A nanobody against protein disulfide isomerase PDI3 of Hexamita inflata

The starting design is a nanobody (VHH) of 125 residues, and its target is PDI3, a protein disulfide isomerase from Hexamita inflata. Every structure and outcome described here is computed, and none has been tested in the laboratory.

Target sequence, possibly a single domain of the protein: MIALVVSFSQVLDVTNNLGQEIKKNKYILVNYCDTKNKFCNILKPKYDELAVQMESSQFVIAFIDCSLNKDSCKNNEVNNYPTLNLYISGKLVEEYNFGPKEVVDIKKWLQAWDGKEL

Starting design: QVQLVETGGGLVQAGGSLRLSCAASGRDSFIFIMAWFRQAPGTEREFVALIRYSGITYYADSVKGRFVISRDNDKNMAYLQMNSLKSEDTAIYYCGARVKYIRTPGRSESDYDYWGQGTQVTVSS

Residues are numbered sequentially along each chain, without an antibody numbering scheme. The binder sits against a strand of the target, running from Leu92 to Glu95, and a helix that carries Trp113. In CDR1, Phe30 rests on the target's Trp113 and Leu118, and Phe32 on its Val93 and Trp113. In CDR2, Arg52 forms a salt bridge and Ser54 a hydrogen bond with the target's Glu94. Tyr53 lies against the target's Trp113 and Lys116, hydrogen bonding to the latter, and Ile56 meets its Phe98. In CDR3, Tyr101 covers the target's Leu92, Val93 and Glu94, while Arg103 forms salt bridges with its Glu77 and Glu95.

Each mutant is made from the running best, at first the starting design, and is compared with it.

1. Bearing the Y101F substitution, the binder is predicted to bind the target more strongly. The phenylalanine covers the same target residues as the tyrosine, Leu92, Val93 and Glu94, so the ring evidently suffices. A hydroxyl costs energy to strip of water, and removing one may help beside this partly nonpolar stretch of strand. The contacts themselves show no gain, and the binder's Phe32 even loses its packing against the target's Trp113. The mutant becomes the running best.

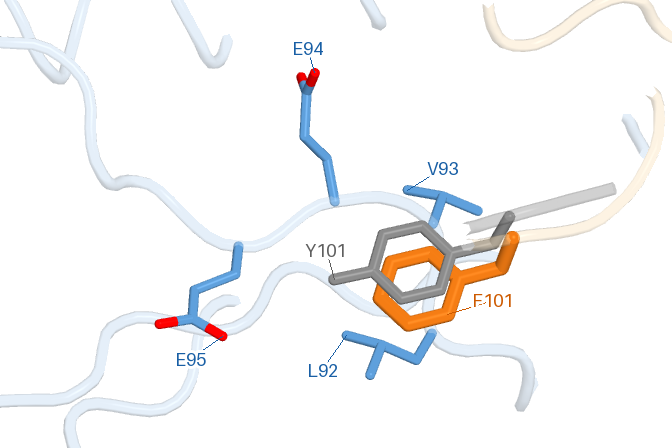
Y101F beside the target's Leu92, Val93, Glu94 and Glu95, with the old side chain in gray, the new one in orange and target residues in blue. These views use one predicted model apiece and draw its polar contacts as dashes; only those that persist from model to model count as bonds in the text.

2. Given Y53F, the mutant is expected to roughly equal the running best in binding the target. Either ring lies against the target's Trp113 and Lys116. The hydrogen bond to Lys116 seen in the starting design is already missing from the running best, so the hydroxyl appears to have little left to contribute. The change is not adopted at this step.

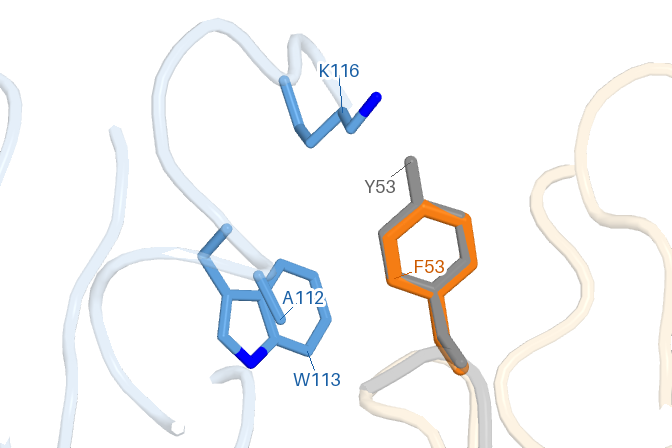
Y53F with the target's Ala112, Trp113 and Lys116.

3. Here R52G, Y53F and I56Y are examined together. Predicted binding to the target is enhanced by them. Gly52 gives up the arginine's salt bridge and only grazes the target's Glu94, while Phe53 keeps the packing on Trp113 and Lys116. Tyr56 reaches both Glu94 and Phe98 of the target, where isoleucine met only Phe98, and the binder's Phe32 returns to Trp113.

One reading is that removing the long arginine makes room for a broad ring beside Glu94. Y53F was neutral alone, which points toward the other two changes, but their shares cannot be separated. All three are carried forward in the new running best.

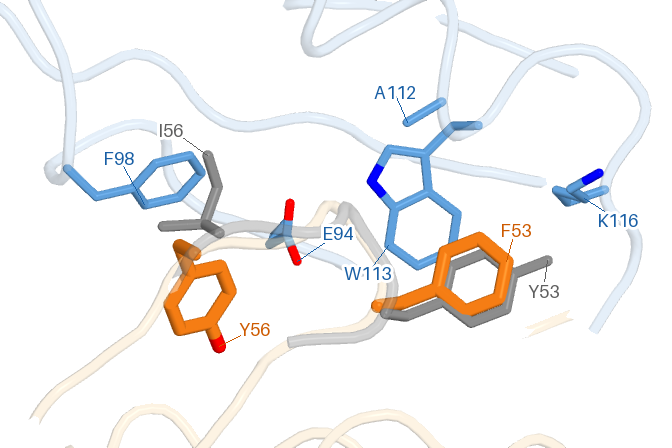
Y53F and I56Y with the target's Glu94, Phe98, Ala112, Trp113 and Lys116.

4. Predicted affinity for the F53I mutant goes down sharply. Phe53 lies against the target's Trp113 and Lys116, whereas the isoleucine mutant cannot be placed reliably on the target at all. Isoleucine is hydrophobic too, but it branches close to the backbone and has no flat face. The site probably depends on the shape of a ring, which can lie against both an indole and the hydrocarbon stem of a lysine. Phe53 stays.

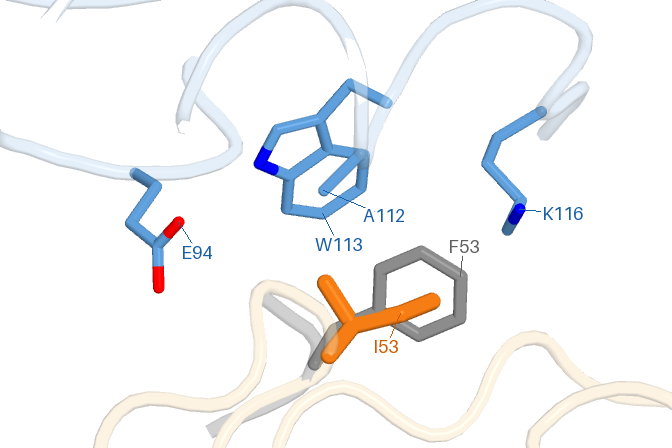
F53I with the target's Glu94, Ala112, Trp113 and Lys116.

5. Bearing the T104S substitution, the binder is predicted to bind the target with essentially unchanged strength. Neither threonine nor serine at this CDR3 position keeps up a contact with the target. The change removes one methyl group and preserves the hydroxyl, a small difference that the interface seems not to register. The running best retains Thr104.

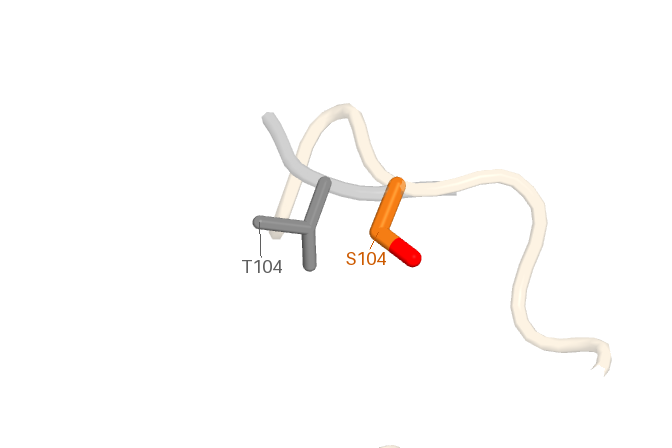
T104S, with no target residue near enough to be drawn.

6. Given R98I, the mutant is expected to surpass the running best in binding the target. The binder's residue 98, at the base of CDR3, has no lasting contact with the target as either arginine or isoleucine, so the contacts do not explain the gain. Exchanging a flexible, charged side chain for a branched, nonpolar one might help to set the loop that presents Phe101 and Arg103, but this is conjecture. The mutant becomes the running best.

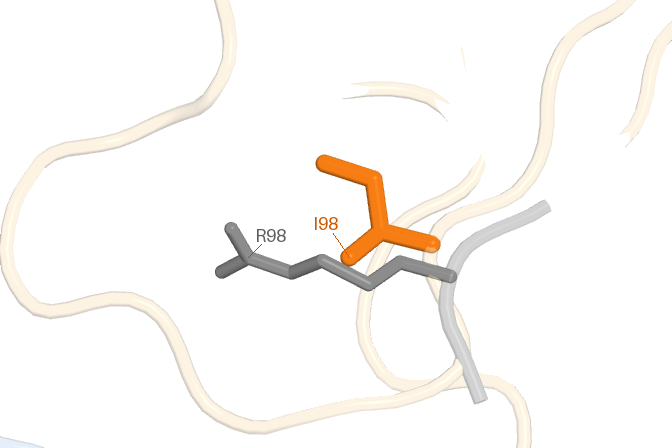
R98I, with no target residue within drawing range.

7. Here R103V is examined. Modelled binding to the target is greatly diminished by it. Arg103 forms salt bridges with the target's Glu77 and Glu95, while valine makes no persistent contact. A short, nonpolar side chain has neither the reach nor the charge to engage two carboxylates, and the loss of these ion pairs is the likely cause. Arg103 is kept.

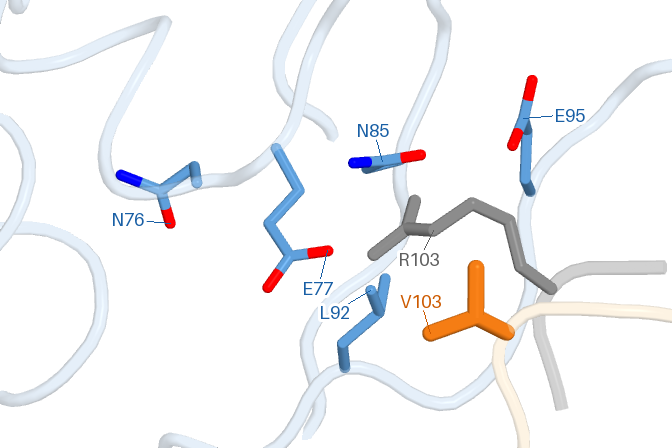
R103V with the target's Asn76, Glu77, Asn85, Leu92 and Glu95.

8. Predicted affinity for the F53R mutant falls steeply. The phenylalanine's packing on the target's Trp113 and Lys116 gives way to a complex with no dependable arrangement. Arginine can stack on tryptophan in other settings, but here it would bring a positive charge close to Lys116 while removing the nonpolar ring. Either effect could contribute, and the change is discarded.

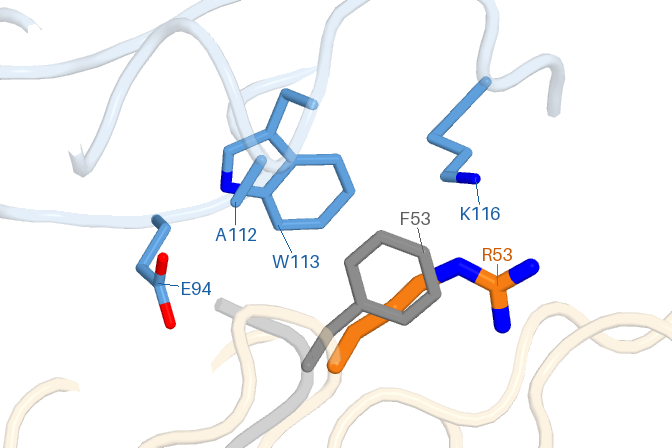
F53R with the target's Glu94, Ala112, Trp113 and Lys116.

9. Bearing the R103Q substitution, the binder is predicted to bind the target much less strongly. Glutamine only brushes the target's Glu77, where arginine pairs with both Glu77 and Glu95. It is polar and can donate hydrogen bonds, but it is neutral and shorter. Taken with the valine mutant, this suggests that the acidic pair calls for a positive charge on a long side chain, and that polarity alone is insufficient. Arg103 remains.

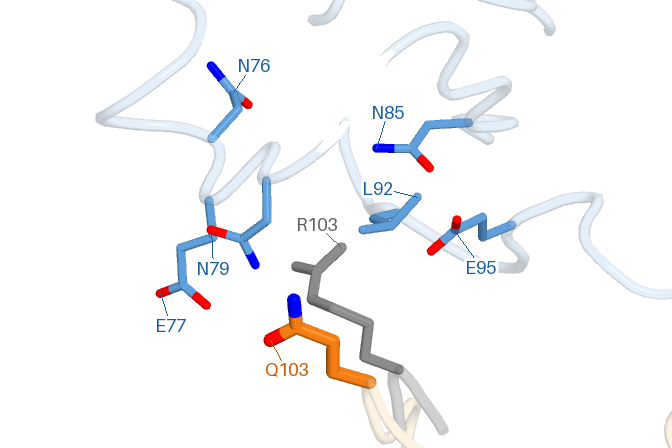
R103Q with the target's Asn76, Glu77, Asn79, Asn85, Leu92 and Glu95.

10. Given F53L, Y58F and F101I, the mutant is expected to fall far short of the running best in binding the target. Beforehand, Phe53 rests on the target's Trp113 and Lys116, Phe101 covers Leu92 through Glu94, and Tyr58 lightly touches the target's Asn97 and Phe98. Afterward, no binding mode can be assigned with confidence. Replacing two well-packed rings with aliphatic groups seems more likely to matter than removing a peripheral hydroxyl, although no change is tested alone. None is kept.

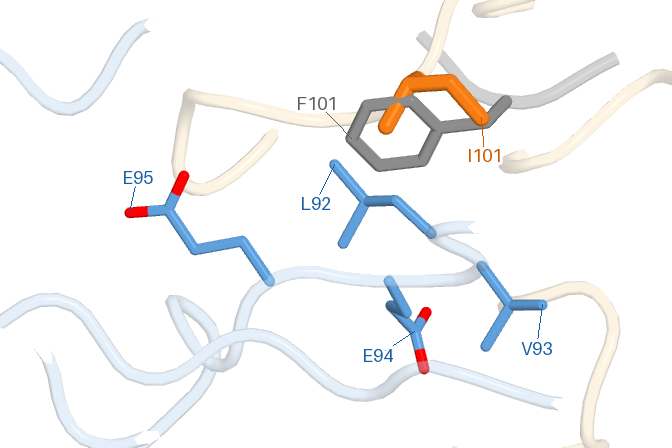
The F101I change of this mutant, with the target's Leu92, Val93, Glu94 and Glu95.

11. Here F53K, Y56F and F101N are examined together. Computed binding to the target is severely diminished by them. The position of the binder becomes uncertain, so the former contacts of all three rings can no longer be traced. Lysine at 53 would face the like charge of the target's Lys116, and asparagine at 101 would offer a small polar group to its Leu92 and Val93. Y56F preserves the ring that meets the target's Glu94 and Phe98, but its own effect cannot be read in this company. The running best stands.

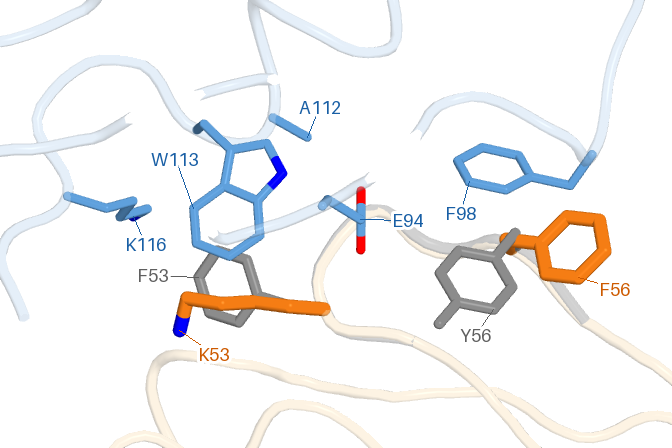
Y56F and F53K, laid onto the earlier design's pose, with the target's Glu94, Phe98, Ala112, Trp113 and Lys116.

12. Predicted affinity for the S54A mutant drops by a wide margin. Ser54 hydrogen bonds to the target's Glu94, whereas alanine makes only glancing contact with Glu94, Trp109, Ala112 and Trp113. The binder's Tyr56 also loses its packing on Glu94. The serine hydroxyl probably both satisfies the carboxylate and helps to hold CDR2 in register. In contrast to those removed at 53 and 101, this hydroxyl appears important, and Ser54 is retained.

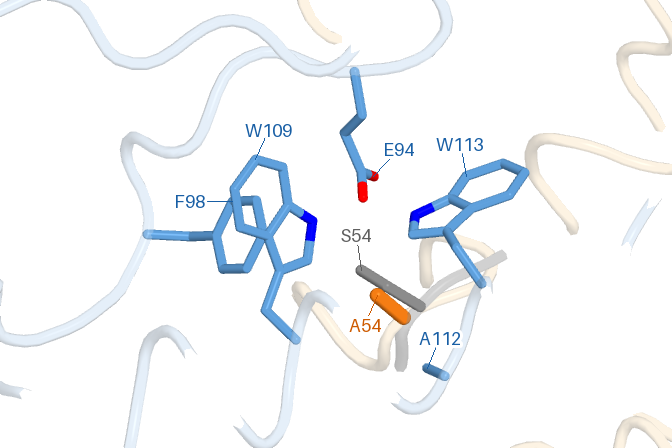
S54A with the target's Glu94, Phe98, Trp109, Ala112 and Trp113.

13. Bearing the F53V substitution, the binder is predicted to bind the target less strongly. Valine still packs against the target's Trp113 but loses Lys116, which the binder's Phe30 now contacts. The smaller side chain apparently covers only part of the surface served by the ring. The penalty is milder than with isoleucine, a difference the contacts do not clearly explain, but both results favor an aromatic residue. Phe53 is kept.

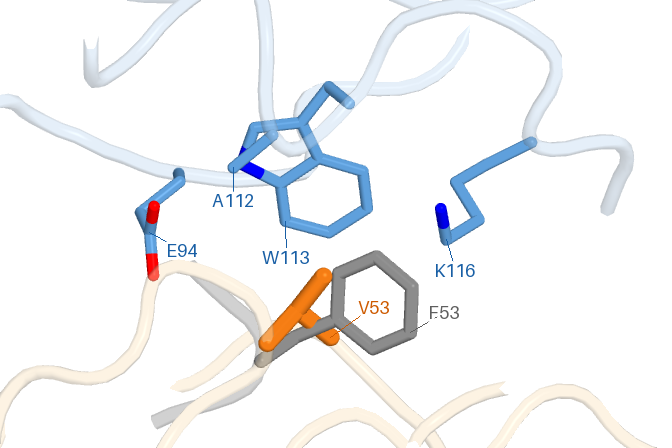
F53V with the target's Glu94, Ala112, Trp113 and Lys116.

14. Given S54Y, the mutant is expected to fall well short of the running best, with a large loss of binding. Serine's hydrogen bond to the target's Glu94 is no longer seen, since the mutant finds no well-defined position on the target. Tyrosine also carries a hydroxyl, but at the far end of a bulky ring. Even alanine lies close to the target's Trp109, Ala112 and Trp113, so crowding is a reasonable inference. The site seems to need both small size and a hydrogen bond donor, and Ser54 stays.

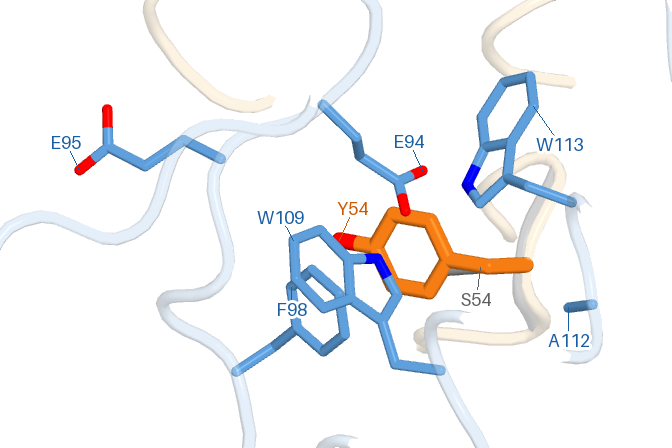
S54Y, laid onto the earlier design's pose, with the target's Glu94, Glu95, Phe98, Trp109, Ala112 and Trp113.

15. Here Y56G is examined. Predicted binding to the target is greatly diminished by it. Tyr56 lies against the target's Glu94 and Phe98, while glycine retains only a faint contact with Phe98. Deleting the side chain removes the packing surface and may also loosen the CDR2 backbone. The result supports a substantial role for the tyrosine, which is retained.

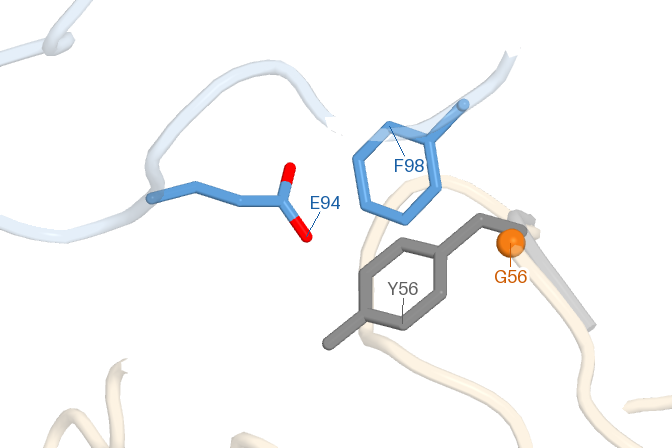
Y56G with the target's Glu94 and Phe98.

16. Predicted affinity for the Y56H mutant goes down. Histidine preserves the packing on the target's Phe98 and forms a hydrogen bond to Glu94, against which the tyrosine had packed. It fares better than glycine, yet the new bond does not make up for the exchange. The larger, less polar ring of tyrosine probably covers this surface more effectively. Tyr56 stays.

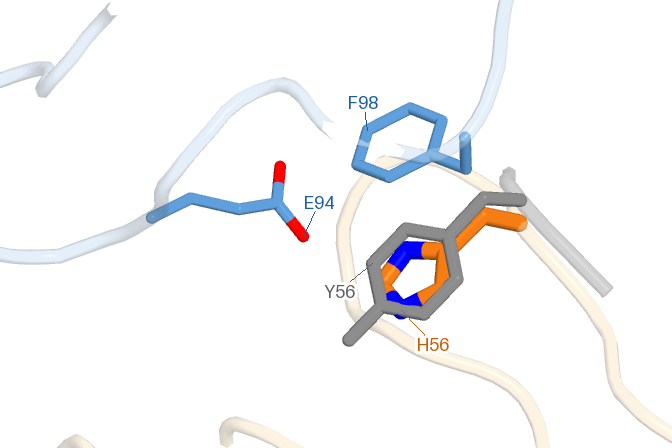
Y56H with the target's Glu94 and Phe98.

17. Bearing the F30M, F32T and Y56S substitutions, the binder is predicted to bind the target far less strongly. In the running best, Phe30 and Phe32 both lie against the target's Trp113, reaching Leu118 and Val93 respectively, and Tyr56 covers Glu94 and Phe98. The mutant lacks all three rings and yields no trustworthy model of the complex. Since shrinking residue 56 is costly by itself, the loss cannot be assigned specifically to the CDR1 changes. None is carried forward.

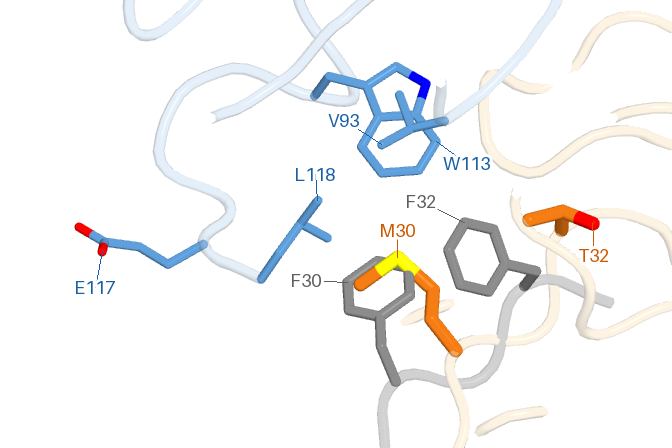
F30M and F32T with the target's Val93, Trp113, Glu117 and Leu118.

18. Given F53E, Y58D and F101W, the mutant is expected to lag far behind the running best in binding the target. Its placement is unresolved, so neither the packing of residues 53 and 101 nor the light touch of residue 58 on the target's Asn97 and Phe98 can be confirmed. Glutamate might pair with the target's Lys116, but it sacrifices the ring against Trp113. The two new carboxylates also approach an already acidic surface, and tryptophan may be too large at 101. These possibilities cannot be separated, and the changes are set aside.

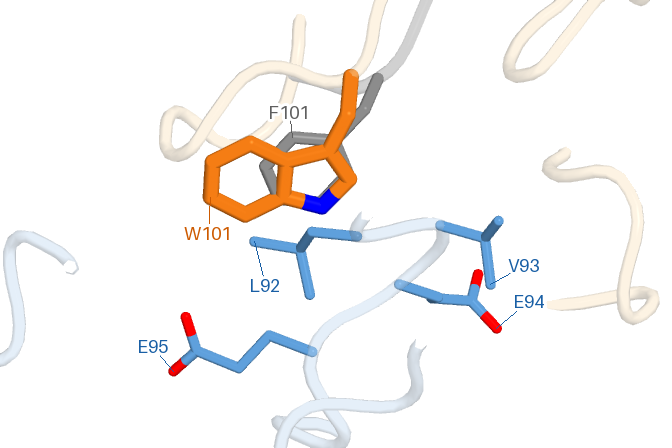
The F101W change of this mutant, with the target's Leu92, Val93, Glu94 and Glu95.

The best design overall is mutant 6, which carries R52G, Y53F, I56Y, R98I and Y101F. Its predicted binding is far better than that of the starting design, although the modelled interface is only moderately certain. It also shows a salt bridge between the binder's framework residue Asp74 and the target's Lys116.

Final design: QVQLVETGGGLVQAGGSLRLSCAASGRDSFIFIMAWFRQAPGTEREFVALIGFSGYTYYADSVKGRFVISRDNDKNMAYLQMNSLKSEDTAIYYCGAIVKFIRTPGRSESDYDYWGQGTQVTVSS

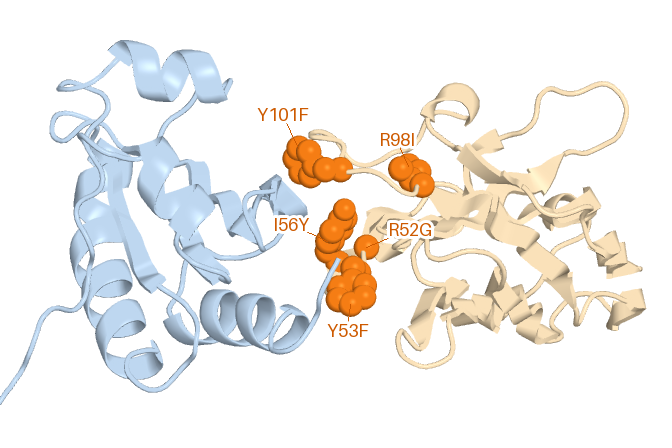
The whole final complex, with the target in pale blue, the binder in pale orange and the side chains that differ from the start as orange spheres.

For this target, the predictions favor a binder that combines aromatic packing with a few precisely placed polar groups. They favor a ring at binder position 53 against the target's Trp113 and Lys116, tyrosine at 56 against Glu94 and Phe98, and phenylalanine over tyrosine at 101 along the strand. The binder's Phe30 and Phe32 complete the packing around Trp113, though neither is tested alone. The favored polar groups are a small hydroxyl at 54 for the target's Glu94 and an arginine at 103 for its Glu77 and Glu95. Isoleucine is preferred to arginine at binder position 98 despite making no steady contact, and the salt bridge from position 52 appears dispensable when Tyr56 is present.

The predictions argue against aliphatic or charged residues at 53, against removing the hydroxyl or adding bulk at 54, against shrinking the ring at 56, and against losing the positive charge at 103.